Recognition of a Tli4 family immunity protein by a minibinder

The starting design was a 75-residue minibinder that lay against the strands of a T6SS immunity protein of the Tli4 family from Klebsiella quasipneumoniae. Every structure and binding outcome here was computed, and none was measured.

Target sequence: MKESLLGEYEMTVKYLNKYGIEINFSMGNGPYRETPLLKKDHRVMEGSYGTTLYKGSRKVNGFDAVEWLVRENRISEGIPMTSYTFTLIINEDRVGGVTPLEVNMIYTSQEKSSDELLSESELVAAWQHITETLEYHKSW

Starting design: MSEITLDLAFGLGNRRATIRQLARSLDISEAEAAAMLDDNAEALVGGARIQVSPRSRDDDDDPADEVRLRMKLPL

Co-folded model of the target and the binder:
């Protein structure tokens, strides 16, 4: 196995389904190190209108992972709007030389009628299913 | 909710493997998969829109590492 001297790269997968669930997967080998997810300022993650539903650590596919789930509630022009931003990072500490994988799920009630909306419990369940079944391996 | 499985191989410069896996996963041609990578084209699968936007350090097809990502996504 050849030790890598590669420059910076990034790979992103963006997925949007008919219900308006947006899911993004990002990986990159850059030398930059961001603030660890769970040590970020709550104001950065929540903004002015957000509430943390959950933040913590778990195992995903044998790697340590960290996650932070945020719900935002606003009233815009008299209309209540709820938005969700869920973040999970697999292998943030780069154990074993494996590139971290970031997963985001974004969902908003904006532009949807009430009978089109997914509930908070449905969104959390979808998030749990996606992240629990995710497989991520270094292959050579 | 029904789901789709995407099974992608990301060589860190291994564009051809990524194209082949993407074409297989989405049941599209390799030319269509290449357009997704080169032109940010969307694929439509069961009403869902999928984009892949790789960024590579070079165009060399000799990968140093390869990662596999398998995702089950709600349609």
């Amino acid at each position: 196995m050849k030790e890598s001297l590669l420059g910076e790269y990034e790979m992103t997968v963006k997925y949007l389904n008919k219900y308006g669930i947006e899911i993004n997967f990002s990986m990159g080998n850059g030398p930059y190190r961001e603030t660890p997810l769970l040590k970020k300022d709550h104001r950065v993650m929540e903004g002015s209108y957000g509430t943390t539903l959950y933040k913590g650590s778990r195992k995903v596919n044998g790697f340590d992972a960290v996650e932070w789930l945020v719900r935002e509630n606003r009233i815009s022009e008299g209309i209540p709007m709820t938005s969700y931003t869920f973040t999970l990072i697999i292998n943030e500490d780069r154990v074993g030389g494996v590139t971290p994988l970031e997963v985001n799920m974004i969902y908003t009630s904006q532009e949807k009628s009430s009978d089109e909306l997914l509930s908070e419990s449905e969104l959390v369940a979808a998030w749990q299913h996606i992240t629990e079944t995710l497989e991520y391996h270094k292959s050579w | 909710m029904s789901e789709i499985t995407l099974d992608l191989a990301f060589g860190l410069g291994n564009r051809r493997a990524t194209i082949r896996q993407l074409a297989r996963s989405l049941d599209i041609s390799e030319a269509e998969a290449a357009a997704m990578l080169d032109d940010n084209a969307e694929a439509l699968v069961g009403g869902a829109r999928i984009q892949v936007s790789p960024r590579s350090r070079d165009d060399d097809d000799d990968p140093a590492d390869e990662v596999r990502l398998r995702m089950k996504l709600p349609l």

Two binder strands paired with the target through backbone hydrogen bonds. Strand 3 and the loop after it ran along target E10, T12, K14 and L16, while strand 4 ran along target E135, H137 and S139. Binder F10, I50, V52, L69, M71 and L73 covered a largely hydrophobic surface that included target M11, V13, Y15, F25 and M27. Each round mutated the working design, the best binder up to that point.

1. S53Y changed a strand 3 serine whose backbone bonded to target T12. With it in place, the target was predicted to be engaged better than by the starting design. The tyrosine kept the bond and lay against target K14, probably gaining from the fit of a flat ring along the lysine's hydrocarbon stem. Although binder D65 lost its salt bridge to target K138, the mutation was carried forward.

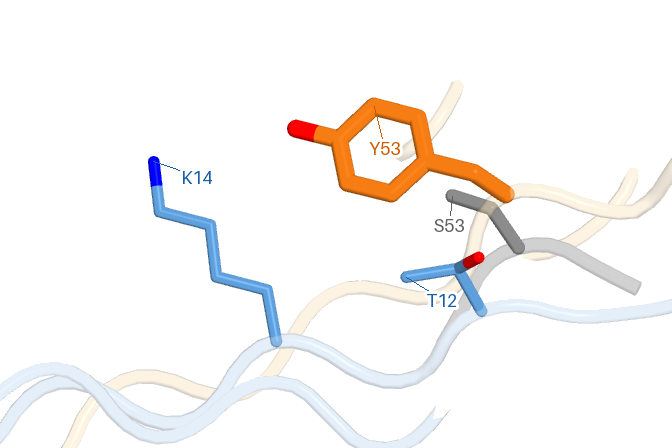
S53Y beside target T12 and K14, with the old side chain gray, the new one orange and target residues blue. Here and below, any dashes link polar atoms that lie close in one sampled model; only those that persist from model to model count as bonds in the text.

2. I50L altered a strand 3 residue that rested on target Y15. Predicted affinity went up, and the mutation was kept. Leucine reached target V13 as well as Y15, and binder V45 also met that tyrosine, while binder V52 left target V13. Moving the side chain's branch point outward seemed to improve the fit without adding bulk.

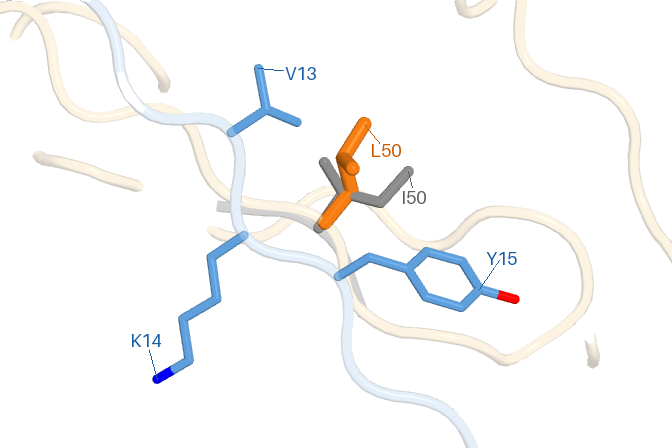
I50L with target V13, K14 and Y15.

3. Y53R replaced the tyrosine that bonded to target T12 and leaned on target K14. The computed binding verdict was strongly unfavorable, so tyrosine stayed. Arginine preserved the backbone bond but lost the packing on the lysine. A flexible, positive side chain was probably a poor substitute for a ring beside another positive group.

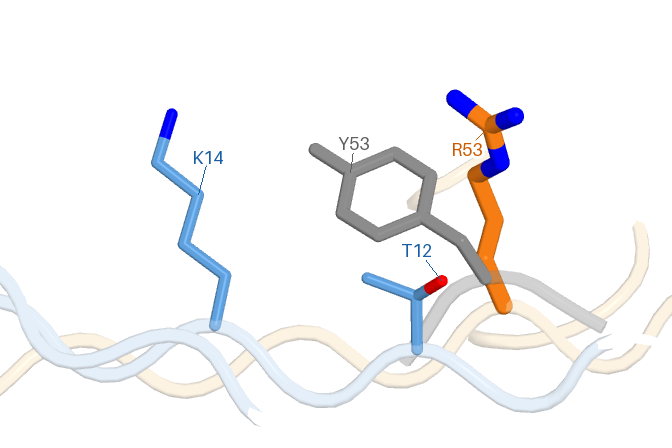
Y53R with target T12 and K14.

4. D65A removed a strand 4 carboxylate that by then only grazed target K138. The variant was predicted to engage the target far less well than the working design and was dropped. Alanine contacted target W140 and the binder shifted, losing the hydrogen bond from its E3 to target H129. The aspartate may have helped set the pose, though its faint contact did not explain so large an effect.

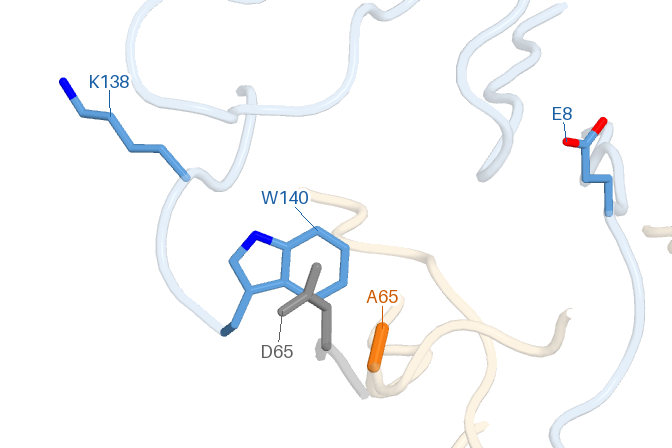
D65A with target E8, K138 and W140.

5. F10D put an aspartate in strand 1, where phenylalanine had covered target M11, V13 and M27. Predicted affinity fell steeply, and phenylalanine was retained. The variant could not be placed reliably on the target. The likely cause was the loss of a large nonpolar contact, compounded by the cost of burying a charge among hydrophobic side chains.

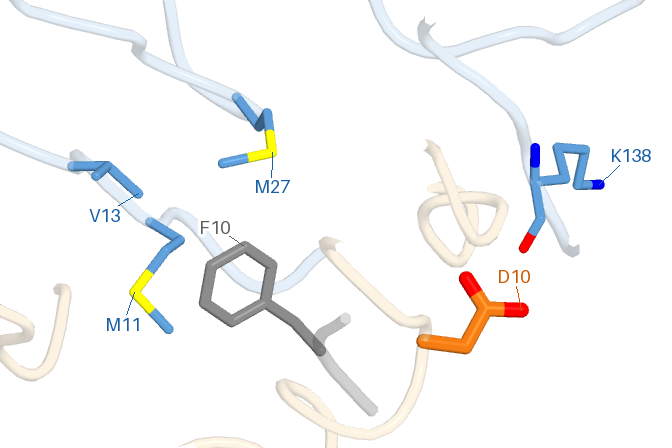
F10D laid onto the earlier design's pose, with target M11, V13, M27 and K138.

6. M71W enlarged a strand 4 residue that sat against target F25. The modelled verdict on binding was strongly unfavorable, and the mutation was discarded. Tryptophan touched both F25 and L134 of the target, but binder I4 came away from target Y15. The rigid double ring may have been too bulky to fit without disturbing its neighbors.

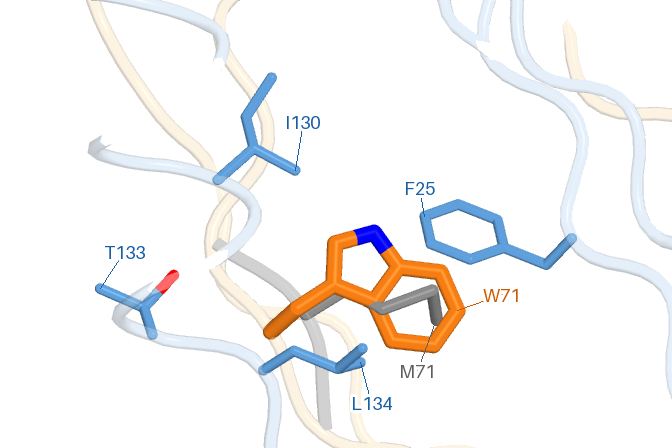
M71W with target F25, I130, T133 and L134.

7. M71R exchanged the same methionine, still against target F25, for arginine. With this change, the target was predicted to be held far more weakly than by the working design, which stood unchanged. No dependable binding arrangement emerged. The nonpolar surroundings probably offered a charged group little in return for the water it would shed.

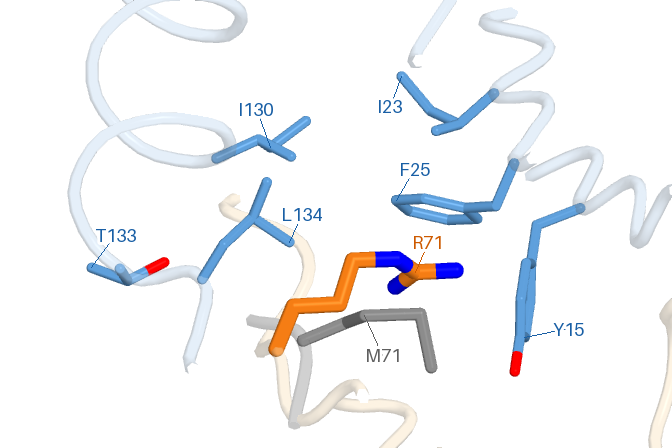
M71R with target Y15, I23, F25, I130 and L134.

8. E66L/M71V changed two strand 4 residues, a glutamate whose backbone bonded to target S139 and the methionine on target F25. Predicted affinity rose, and both mutations entered the working design. L66 only brushed the target, whereas V71 nestled among target F25, I130 and L134. Binder P74 gained contact with target I21, although binder L69 lost some packing. A compact, nonpolar residue that favors strands plausibly suited position 71, but neither mutation was tried alone, so the gain belonged to the pair.

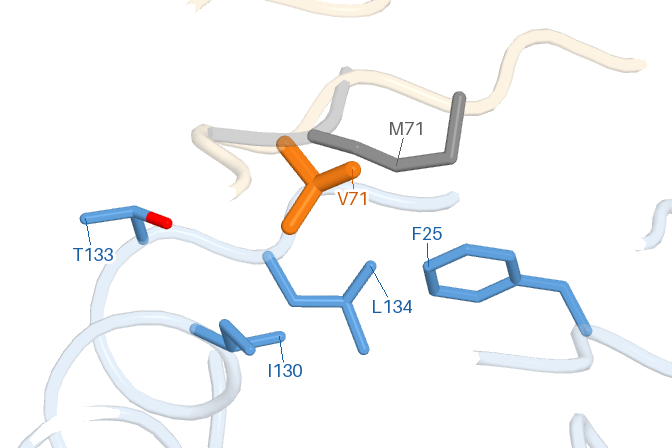
M71V with target F25, I130, T133 and L134.

9. L50S/R68Y replaced the leucine on target V13 and Y15, along with an arginine whose backbone paired with target H137. The predicted effect on binding was strongly unfavorable, and neither was kept. The complex could not be modelled with confidence. A small polar serine would probably leave the leucine's hydrophobic site unfilled, though R68Y may also have contributed.

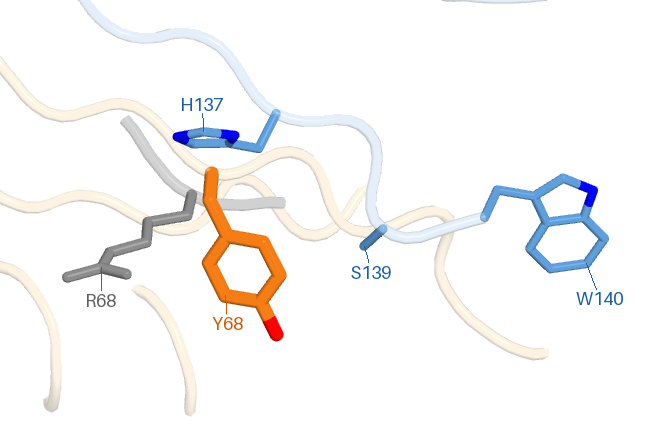
R68Y with target H137, S139 and W140.

10. G47S/Y53R altered a loop glycine with no lasting target contact and the tyrosine on target K14. With both in place, predicted engagement was far poorer than for the working design, and the pair was set aside. S47 skimmed target K18, while R53 kept only its backbone bond to target T12. Losing the ring probably mattered, as in round 3, and the serine's share remained unknown.

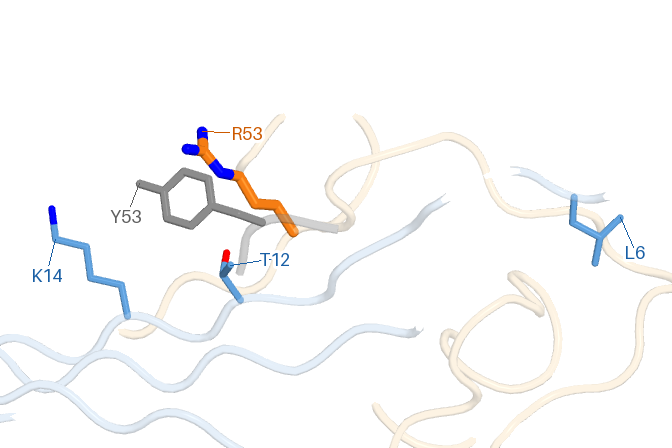
Y53R with target L6, T12 and K14.

11. S56R changed a loop serine that had no regular partner on the target. Predicted affinity stayed about level, and the mutation was not adopted. Arginine found no steady partner either, which suggested that this side chain had little part in recognition.

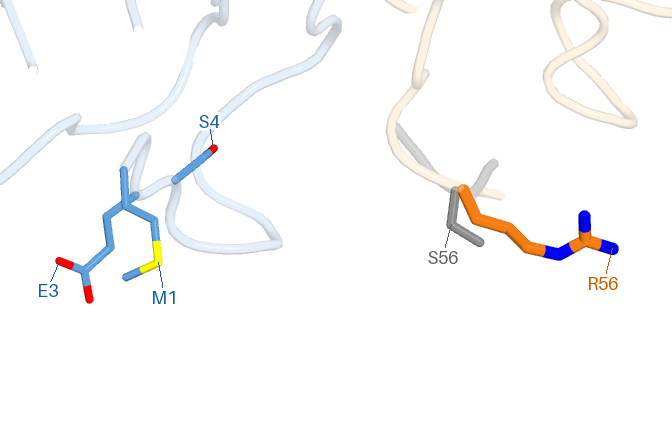
S56R with target M1, E3 and S4.

12. D58P/L75E replaced a loop aspartate that made no stable contact and the terminal leucine, which lightly touched target Y15, N17, K18 and Y19. The computed binding verdict was unfavorable, so both were dropped. P58 remained unengaged, and E75 formed a backbone hydrogen bond with target K18. Packing lost elsewhere, including that of binder V45 on target Y15, may have outweighed the new bond, but the two mutations' effects could not be separated.

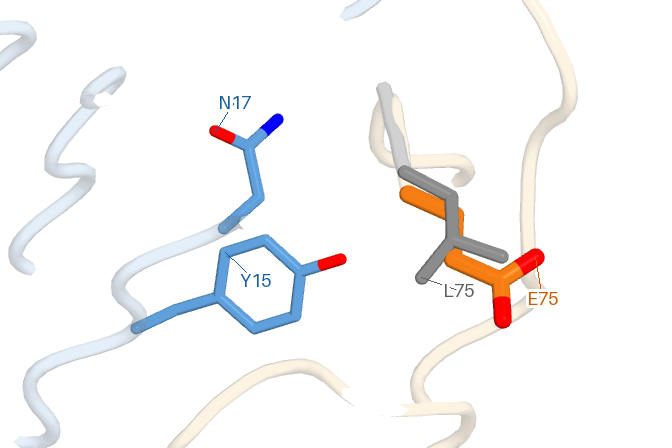
L75E with target Y15 and N17.

13. Y53R was tried alone again, now in the design carrying E66L/M71V, where the tyrosine still lay on target K14. The target was predicted to be engaged less well than by the working design, and tyrosine was retained. Arginine held the backbone bond to target T12 but brought its positive charge close to the lysine. Repulsion may therefore have added to the cost of the missing ring.

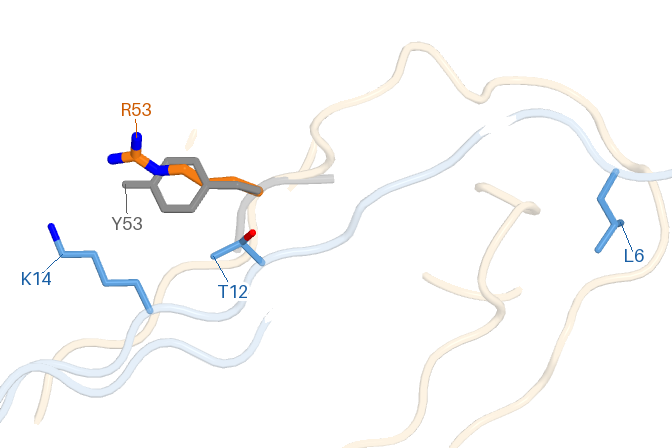
Y53R with target L6, T12 and K14.

14. P74Q changed a strand 4 proline that touched target I21 and I130 and whose backbone bonded to target Y15 and N17. Predicted affinity dropped sharply, and proline stayed. Glutamine made none of those contacts and rested on target H129 instead. The proline ring had probably both filled a nonpolar niche and held the backbone in position for hydrogen bonding.

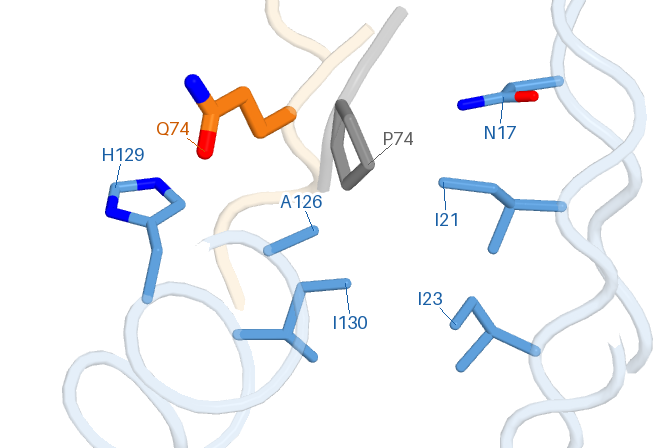
P74Q with target N17, I21, H129 and I130.

15. P54M replaced a strand 3 proline lying against target M11. The modelled verdict on binding was neutral, and the working design was left as it was. Methionine touched the same residue, while binder V52 lost its own contact there. Either nonpolar side chain seemed adequate, with no evident benefit from extra length.

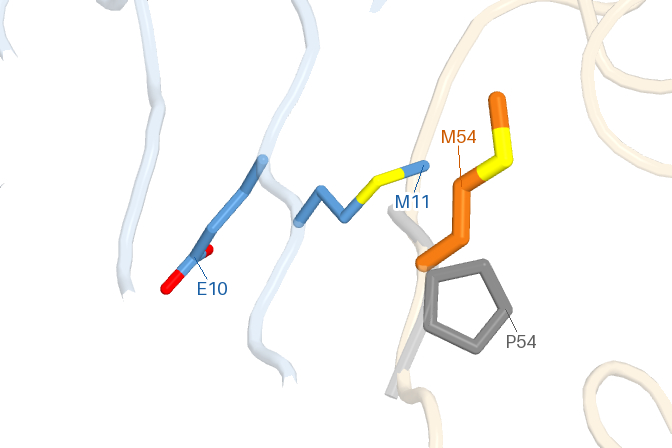
P54M with target E10 and M11.

16. Q51H/R57M altered a glutamine whose backbone paired with target K14 and a loop arginine without a steady contact. With the pair in place, predicted engagement was weaker than for the working design, and neither was kept. H51 maintained the pairing and M57 reached target M11, while binder L12 left target E10. These small changes did not clearly account for the decline.

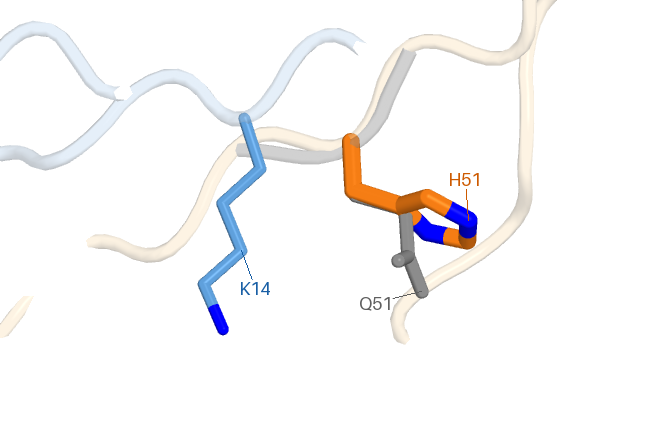
Q51H with target K14.

17. L12Y/R49M changed a strand 1 leucine that covered target E10, M11 and M27, and a strand 3 arginine that both bonded to the backbone of target L16 and leaned on it. Predicted affinity went far down, and the pair was rejected. Y12 met target Y9 instead, while M49 lost both interactions and merely grazed target K14 and Y15. Either the displaced packing or the frayed strand pairing could have been responsible.

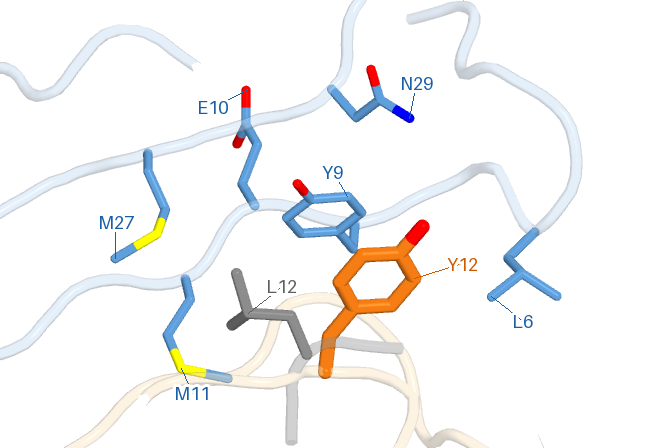
L12Y with target Y9, E10, M11 and M27.

The best design overall came from round 8 and carried I50L/S53Y/E66L/M71V. It was predicted to bind far better than the starting design, and its interface was modelled with confidence.

Final design: MSEITLDLAFGLGNRRATIRQLARSLDISEAEAAAMLDDNAEALVGGARLQVYPRSRDDDDDPADLVRLRVKLPL

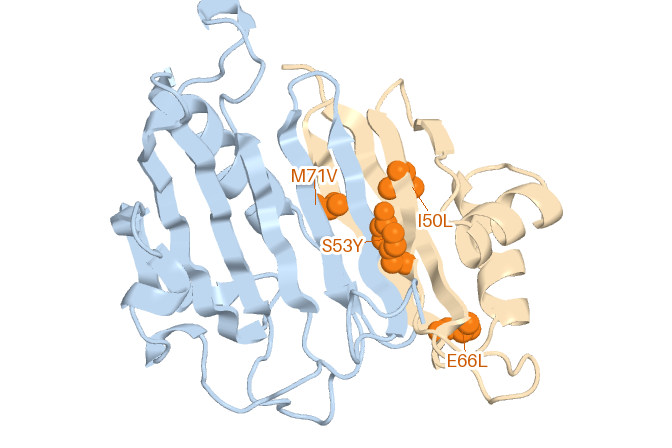
The final complex, with the target pale blue, the binder pale orange and the side chains that differ from the start as orange spheres.

The predictions favored a binder that paired with two stretches of target backbone, through binder positions 49, 51, 53 and 55 on one side and 68 and 70 on the other, and covered the adjoining hydrophobic surface. They preferred binder F10 over target M11, V13 and M27, leucine at 50 against target V13 and Y15, and tyrosine at 53 along target K14. Proline at 74 suited the niche by target I21 and I130. On the less direct evidence of paired mutations, they also favored a compact valine at 71 near target F25, I130 and L134, and keeping binder L12 and R49.

The predictions argued against charge at binder positions 10 and 71, a bulky ring at 71, arginine beside target K14, and trimming binder D65 to alanine despite its modest contact. Positions 54 and 56 tolerated the substitutions tried but gained nothing. Overall, predicted binding improved with well-fitted nonpolar and aromatic side chains on strands that stayed paired with the target.